The surface this nanobody covered was a largely helical, hydrophobic patch, edged by short strands, on a DinB-like domain-containing protein from Flavobacteriales. Every structure and every judgment of binding here was computed, and none was measured.

Target sequence, possibly a single domain of the protein: MEESLQELVELTKRYHDYLITLDEDTVNESKEGKWSINEEIIHLVLSISPIIRALKMPKFQIRLLFGTASRPVYSFSEVEKIYREELGQGAVAPKYYEPKKNKFNTSKELYDKWLNKTLELEKLLNKWDQNDLDKVLLPHPSLGKLTISELVHFTLIHSKSHLLKVKNPETF

Starting nanobody: QVQLQESGGGLVQAGGSLRLSCAVSGITFGILAMYWYRQAPGKQRELVAIISTEGNTYYADSAKGRFTISRDNTKNTVYLQMDNLKPEDTAVYYCNALKNFINYWGQGTQVTVSS

Backbone model:
């Protein structure tokens, strides 16, 4: 889990530095059936926010509501396979995760929010011991219940998938 | 639009019983974890009970053995049966629902326990 979290934070910082160099027309341009750069980032913010809210709950409530895993924790590569299989089945983002337009006064405010949420996720996860990270379950809207460690792997994989549509920074 | 409506509050003598209800509309009830909270005048809102989607329950120490949370998914309703009421139970009782780790609140119902 630690390597995925470190990579997620680093990737977010690099994209923050890149995105602030782009003009408003570039980041807001959308073509038929495709999200703009800013819409991709809004989607990532929406995707990470429920995880942050869940991690702010008392741990006993999380265990009460969602339980703990009896199975071995999935590796990064196993989570990656699960994600690819979900995409191959034609999965689409639930309506809740569709980007809203006109939510931010400036593009920089959006990118700052994205970075701040990623840093908040890191801070919250550092308060958890590794055994709990590998066993405590949270629901994922399309993948079912995953351990917190597996959700961190998923968040990195999902973020990379969308950032490939944004392109540069020089390919990860 | 999500709405939670509490009912069943009122005035009762110490040792008596009340049953609170919370009707939920505008959202699929069966996927909700449901909570009861209460807030006495001048105090912070405190957790009373939780019921998960699968029926697992939790009670605060102040409620254990006296209060029972239950749900009826056919009526989209969560209940709090309160027995052996004490003046210390006097508060506004709030229904709360959790979906996608977002809280939805009712307006509250007053429970007053006289000595």
């Amino acid at each position: 889990m630690e390597e995925s979290l470190q990579e997620l934070v680093e990737l977010t910082k690099r994209y923050h530095d890149y995105l602030i160099t782009l003009d408003e027309d570039t980041v807001n341009e959308s073509k038929e059936g495709k999200w703009s750069i800013n819409e991709e980032i809004i989607h990532l913010v929406l995707s990470i926010s429920p995880i942050i809210r869940a991690l702010k709950m008392p741990k006993f409530q999380i265990r009460l509501l969602f339980g703990t895993a009896s199975r071995p924790v999935y590796s990064f590569s196993e989570v990656e396979k699960i994600y690819r299989e979900e995409l191959g089945q034609g999965a689409v983002a639930p309506k809740y995760y569709e980007p809203k337009k006109n939510k931010f006064n400036t593009s920089k405010e959006l990118y700052d929010k994205w970075l701040n949420k990623t840093l908040e996720l890191e801070k919250l996860l550092n308060k958890w011991d590794q055994n709990d990270l590998d066993k405590v379950l949270l629901p994922h809207p399309s993948l079912g219940k995953l351990t917190i460690s597996e959700l961190v792997h998923f968040t990195l994989i999902h973020s990379k998938s969308h950032l490939l549509k944004v392109k540069n920074p020089e390919t990860f | 639009q999500v709405q939670l409506q509490e009912s069943g509050g009122g005035l009762v003598q110490a040792g008596g019983s009340l049953r609170l209800s919370c009707a939920v509309s505008g959202i699929t009830f069966g996927i909700l974890a449901m909570y009861w909270y209460r807030q006495a005048p001048g105090k912070q809102r405190e957790l009373v009970a939780i019921i998960s989607t699968e029926g697992n329950t939790y009670y605060a120490d102040s409620a254990k053995g006296r209060f029972t949370i239950s749900r009826d998914n056919t009526k989209n309703t969560v209940y709090l049966q309160m027995d052996n009421l004490k003046p210390e139970d006097t508060a506004v009782y709030y229904c709360n629902a959790l979906k996608n780790f977002i809280n939805y609140w009712g307006q509250g119902t007053q429970v007053t326990v006289s000595s």

Numbering runs sequentially along each chain and follows no antibody scheme. At the start, the binder's CDR1 and CDR2 loops lay against target Phe60, Gln61, Leu64 and Leu65, while CDR3 met the area around target Arg53 and Met57. Each design made replacements in the incumbent, the best binder so far, and was compared with it.

## Design 1: positions 33 and 101

The variant with Ala33→Trp in CDR1 and Phe101→Tyr in CDR3 was predicted to associate far less readily than the incumbent. No reliable complex emerged. Ala33 had touched target Leu65, and Phe101 had occupied a mostly nonpolar pocket formed by target Pro50, Arg53, Ala54, Met57, Phe66, Leu138 and Pro139. Tryptophan's bulk or tyrosine's hydroxyl could have been hard to accommodate.

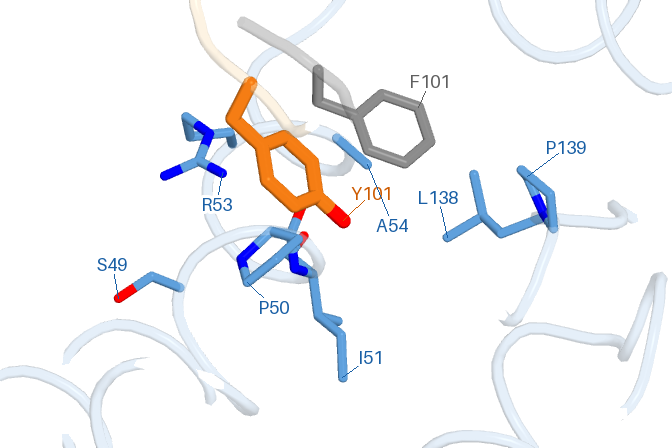
Phe101→Tyr laid onto the earlier pose near target Pro50, Arg53 and Leu138, with the old side chain gray, the new one orange and target residues blue. Only one of the repeated predictions is pictured each time, with dashes for its possible hydrogen bonds; only those that persist from model to model count as bonds in the text.

## Design 2: positions 57 and 101

With Thr57→Ile in CDR2 and Phe101→Leu applied, predicted binding fell sharply. The binder could not be placed with confidence. Thr57 had only grazed target Leu64, so suspicion fell more on leucine, which is hydrophobic but lacks the broad ring that had filled the pocket.

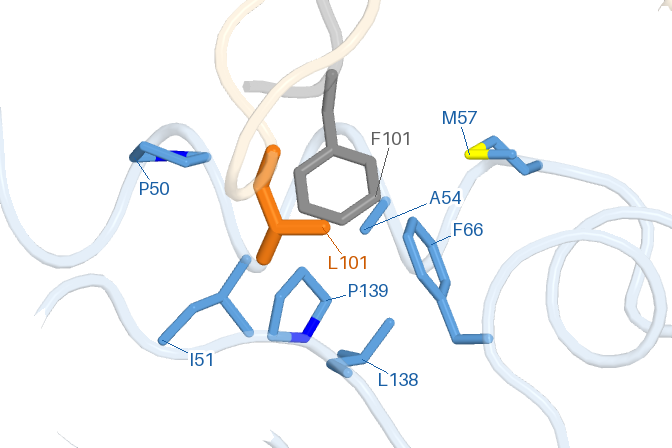
Phe101→Leu with target Pro50, Met57, Phe66 and Leu138.

## Design 3: positions 56 and 102

Were Asn56→Ala in CDR2 and Ile102→Val in CDR3 adopted, the model indicated, the target would be held far more weakly. Asn56 had brushed target Leu64, and Ile102 had rested against target Arg53, whose long aliphatic stem can support hydrophobic contact. Both side chains became shorter, but without a dependable structure neither could be blamed.

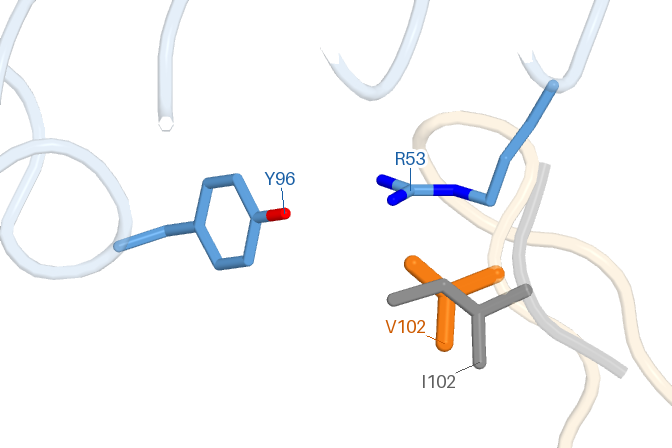
Ile102→Val beside target Arg53 and Tyr96.

## Design 4: positions 58 and 100

For Tyr58→Ile in CDR2 with Asn100→Arg in CDR3, the computed verdict was a badly impaired binder. Tyr58 had lain against target Phe60, and Asn100 had made a backbone hydrogen bond with target Arg53. The new placement was uncertain, though losing the contact between aromatic rings was a plausible cost.

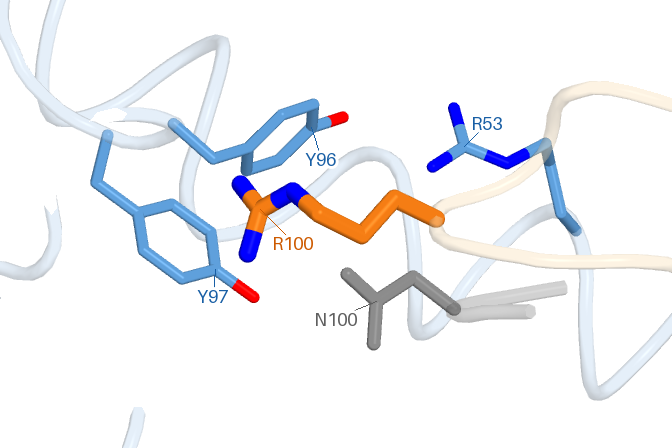
Asn100→Arg laid onto the earlier pose near target Arg53, Tyr96 and Tyr97.

## Design 5: positions 33 and 35

The variant carrying Ala33→His and Tyr35→Lys, both in CDR1, was predicted to associate more readily, and it became the incumbent. His33 still touched target Leu65. Lys35 kept the hydrogen bond to target Gln61 but gave up tyrosine's packing there, suggesting that a flexible donor could serve without a ring. Elsewhere, binder Leu47 reached target Phe60, while binder Ser52 lost target Leu65. Neither replacement could claim the gain alone.

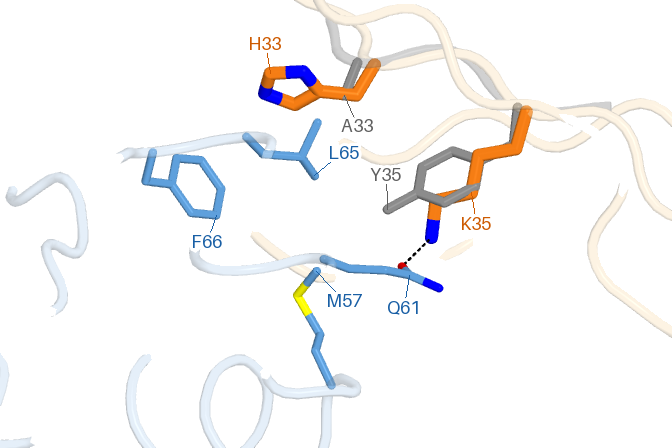
Tyr35→Lys and Ala33→His with target Met57, Gln61, Leu65 and Phe66.

## Design 6: positions 35 and 100

When Lys35→Tyr and Asn100→Arg were applied, computed binding dropped steeply. Tyr35 still hydrogen-bonded to target Gln61. Arg100 leaned on target Tyr96 and hydrogen-bonded to it, but the backbone bond to target Arg53 disappeared, as did binder Leu47's contact with target Phe60. The new contacts apparently did not make up for what was lost.

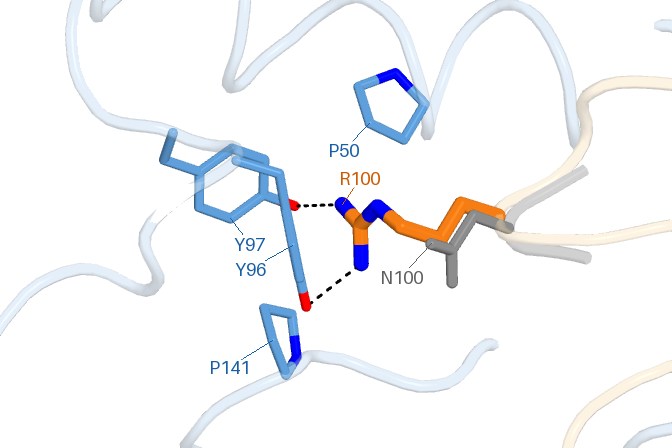
Asn100→Arg among target Pro50, Tyr96, Tyr97 and Pro141.

## Design 7: positions 32 and 99

Adopting Leu32→Phe in CDR1 and Lys99→Arg in CDR3 was expected to leave the target more weakly held. Neither position touched the target consistently, before or after, so the contacts did not explain the decline.

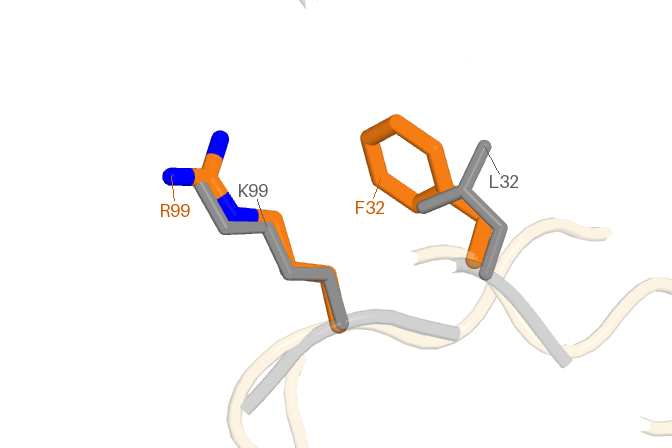
Leu32→Phe and Lys99→Arg, with no target residue close enough to be drawn.

## Design 8: positions 57 and 100

The prediction for Thr57→Ser with Asn100→Phe was a severely impaired binder. No trustworthy arrangement was found. Thr57 had been marginal at target Leu64, whereas Asn100 had supplied the backbone bond to target Arg53. Phenylalanine has the same backbone groups, so any harm from it probably came through bulk or loop shape.

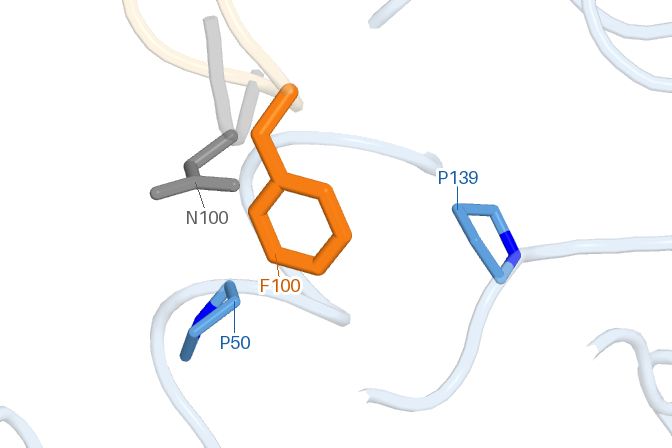
Asn100→Phe near target Pro50 and Pro139.

## Design 9: positions 58 and 98

With Tyr58→Arg and the CDR3 replacement Leu98→Ser, the binder was modelled as associating much less readily than the incumbent. Its position became unclear. Tyr58 had covered target Phe60 and Leu64, and Leu98 had met target Met57. Putting a charge and a small polar group against these greasy residues likely sacrificed hydrophobic burial.

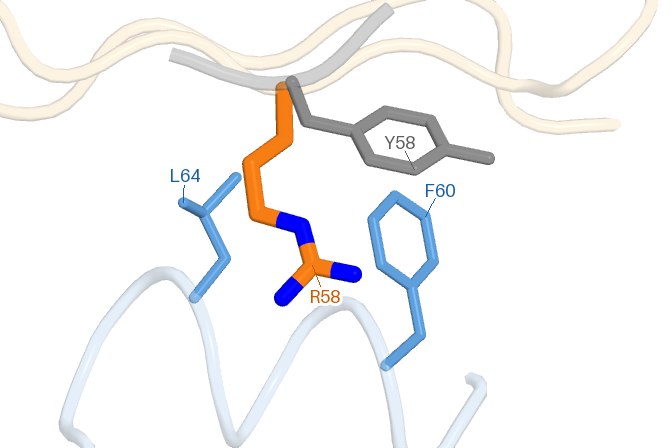
Tyr58→Arg beside target Phe60 and Leu64.

## Design 10: positions 33 and 100

Once His33→Gly and Asn100→Arg were applied, predicted binding rose, and this design became the incumbent, with Lys35 retained. Gly33 only skimmed target Leu65. Arg100 kept the backbone bond to target Arg53 and also lay against target Tyr96, a pairing that suits arginine's flat, charged end. Binder Leu32 reached target Phe66, binder Ser52 regained target Leu65, and binder Glu54 formed a salt bridge with target Lys145.

Removing the histidine may have let the loops settle closer. Arg100 had also appeared in two much poorer designs, so its value seemed to depend on the replacements around it.

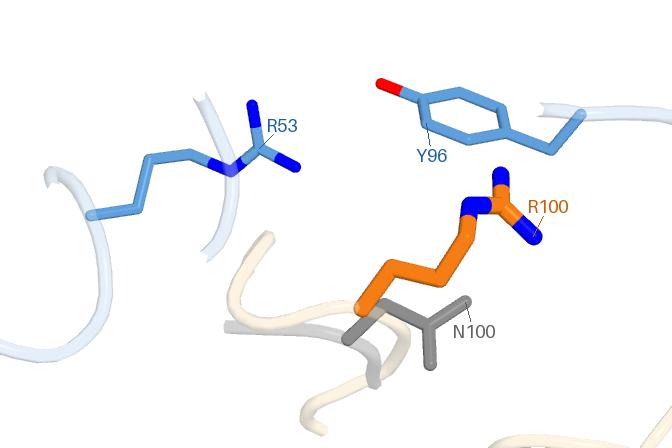
Asn100→Arg with target Arg53 and Tyr96.

## Design 11: positions 100 and 102

Had Arg100→Leu and Ile102→Gln been adopted, the predicted hold on the target would have been far weaker. The complex could not be modelled convincingly. Leucine could not reproduce arginine's charged contact with the ring of target Tyr96, and glutamine offered target Arg53 a less hydrophobic partner. Either might have mattered.

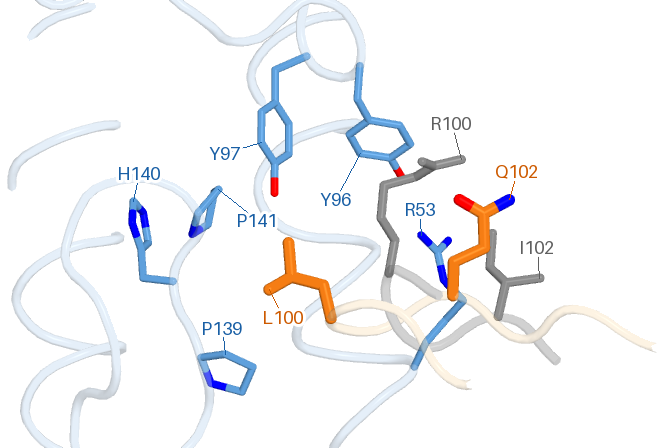
Arg100→Leu and Ile102→Gln near target Arg53, Tyr96 and Pro139.

## Design 12: positions 35 and 56

The computed verdict on Lys35→His with Asn56→Trp was a greatly impaired binder. No credible binding mode emerged. The shorter histidine may have missed lysine's hydrogen bond to target Gln61, or tryptophan may have crowded a spot where asparagine had only just reached target Leu64.

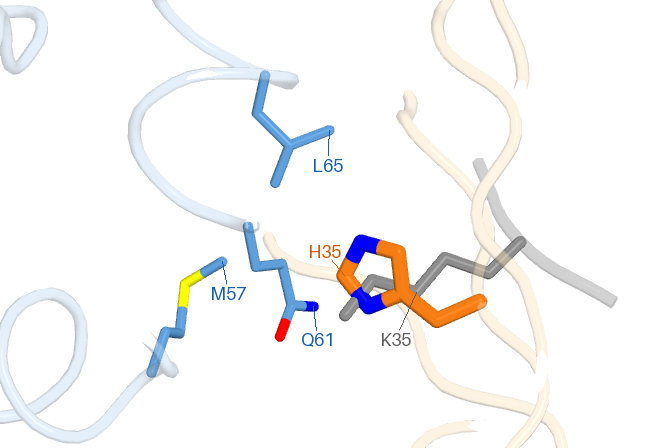
Lys35→His with target Met57, Gln61 and Leu65.

## Design 13: positions 32 and 101

The Leu32→Ile, Phe101→His variant was predicted to associate far less readily than the incumbent, and its placement was unreliable. Leu32 had by now been touching target Phe66 and Pro139, a fit that isoleucine's earlier branch could disturb. Histidine, smaller and more polar than phenylalanine, seemed a poor match for the nonpolar pocket.

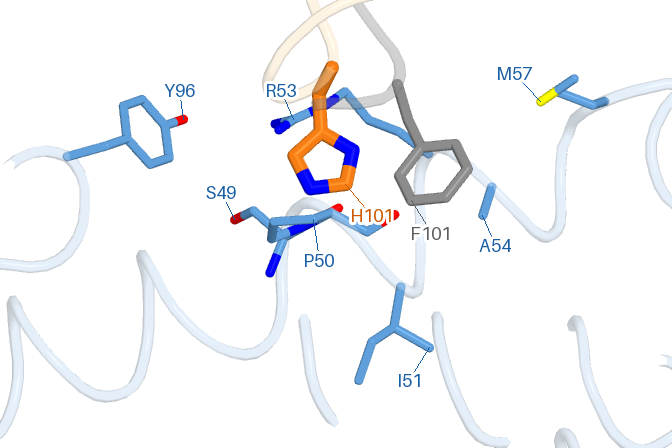
Phe101→His laid onto the earlier pose near target Pro50, Arg53, Ala54 and Met57.

## Design 14: positions 100 and 103

Applying Arg100→Asn and Asn103→Phe, both in CDR3, sent predicted binding down markedly. Asn100 preserved the backbone bond to target Arg53 but lost target Tyr96. Phe103 touched target Met57, where asparagine had made no lasting contact. The result was consistent with the Tyr96 contact being useful, although the new phenylalanine might itself have been harmful.

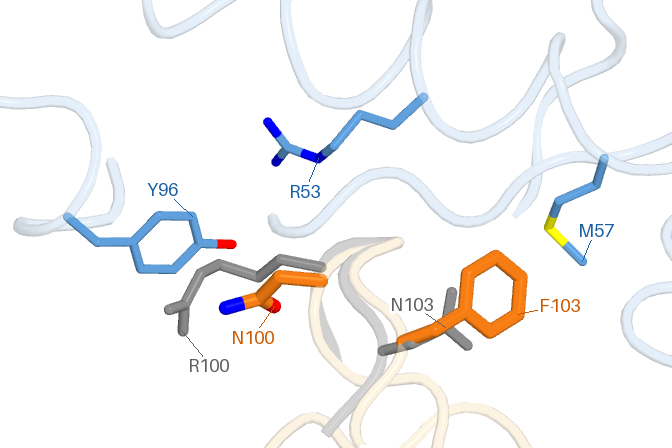
Arg100→Asn and Asn103→Phe with target Arg53, Met57 and Tyr96.

## Design 15: positions 32 and 35

With Leu32→Ile and Lys35→Tyr adopted, the target was expected to be held much more weakly. There was no dependable structure to inspect. The incumbent's contacts with target Phe66, Pro139 and Gln61 were all at stake. Tyrosine had bonded to Gln61 in earlier designs, so any fault in it was more likely one of fit than of bonding ability.

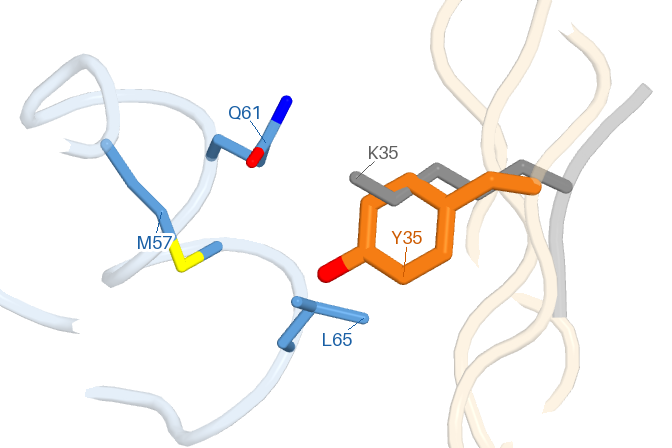
Lys35→Tyr near target Met57, Gln61 and Leu65.

## Design 16: positions 50 and 98

For Ile50→Val in CDR2 with Leu98→Met, the predicted verdict was an impaired binder. Val50 kept target Leu64 but exchanged target Gln61 for Leu65, and Met98 met target Met57 as leucine had. Both positions stayed hydrophobic, so the decline may have reflected a less exact fit.

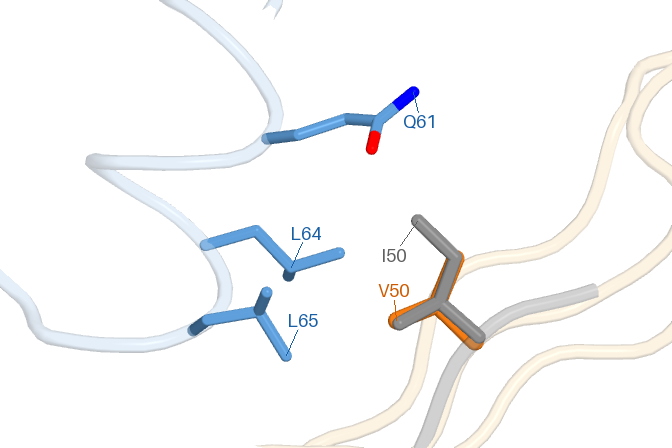
Ile50→Val beside target Gln61, Leu64 and Leu65.

## The final design and its target

The best overall was design 10, which differed from the start by Ala33→Gly, Tyr35→Lys and Asn100→Arg. It was predicted to bind far better than the starting nanobody, with a confidently modelled interface.

Final nanobody: QVQLQESGGGLVQAGGSLRLSCAVSGITFGILGMKWYRQAPGKQRELVAIISTEGNTYYADSAKGRFTISRDNTKNTVYLQMDNLKPEDTAVYYCNALKRFINYWGQGTQVTVSS

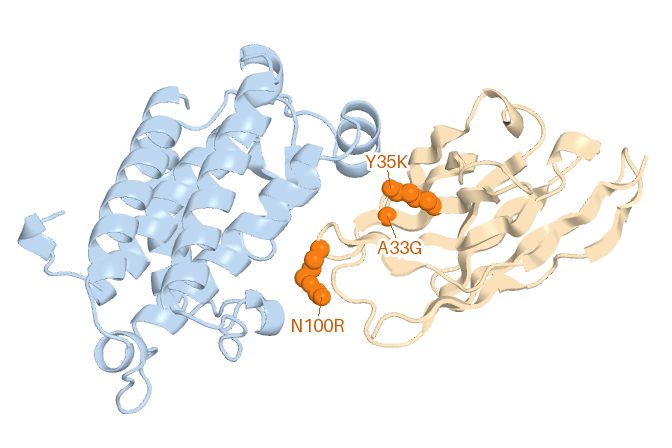
The whole final complex, with the target pale blue, the binder pale orange and the side chains that differ from the start as orange spheres.

Replacements always came in pairs, so preferences at single positions remained inferences. In CDR3, the predictions favored Phe101 in the pocket running from target Pro50 to Pro139, flanked by hydrophobic Leu98 against target Met57 and Ile102 against target Arg53. They favored arginine at 100 when it could touch target Tyr96 while keeping the backbone bond to Arg53, as it did alongside Gly33 and Lys35.

In CDR1, they favored Leu32 against target Phe66 and Pro139, and a long, flexible donor at 35 for target Gln61. In CDR2, they favored hydrophobic Ile50 and aromatic Tyr58 over the Phe60, Gln61 and Leu64 face of the target, small Ser52 at target Leu65, and acidic Glu54 opposite target Lys145.

The predictions argued against replacing Phe101, even with a similar residue, putting polar side chains on the hydrophobic contacts, shortening the isoleucines, or accepting a new contact at the cost of an established one.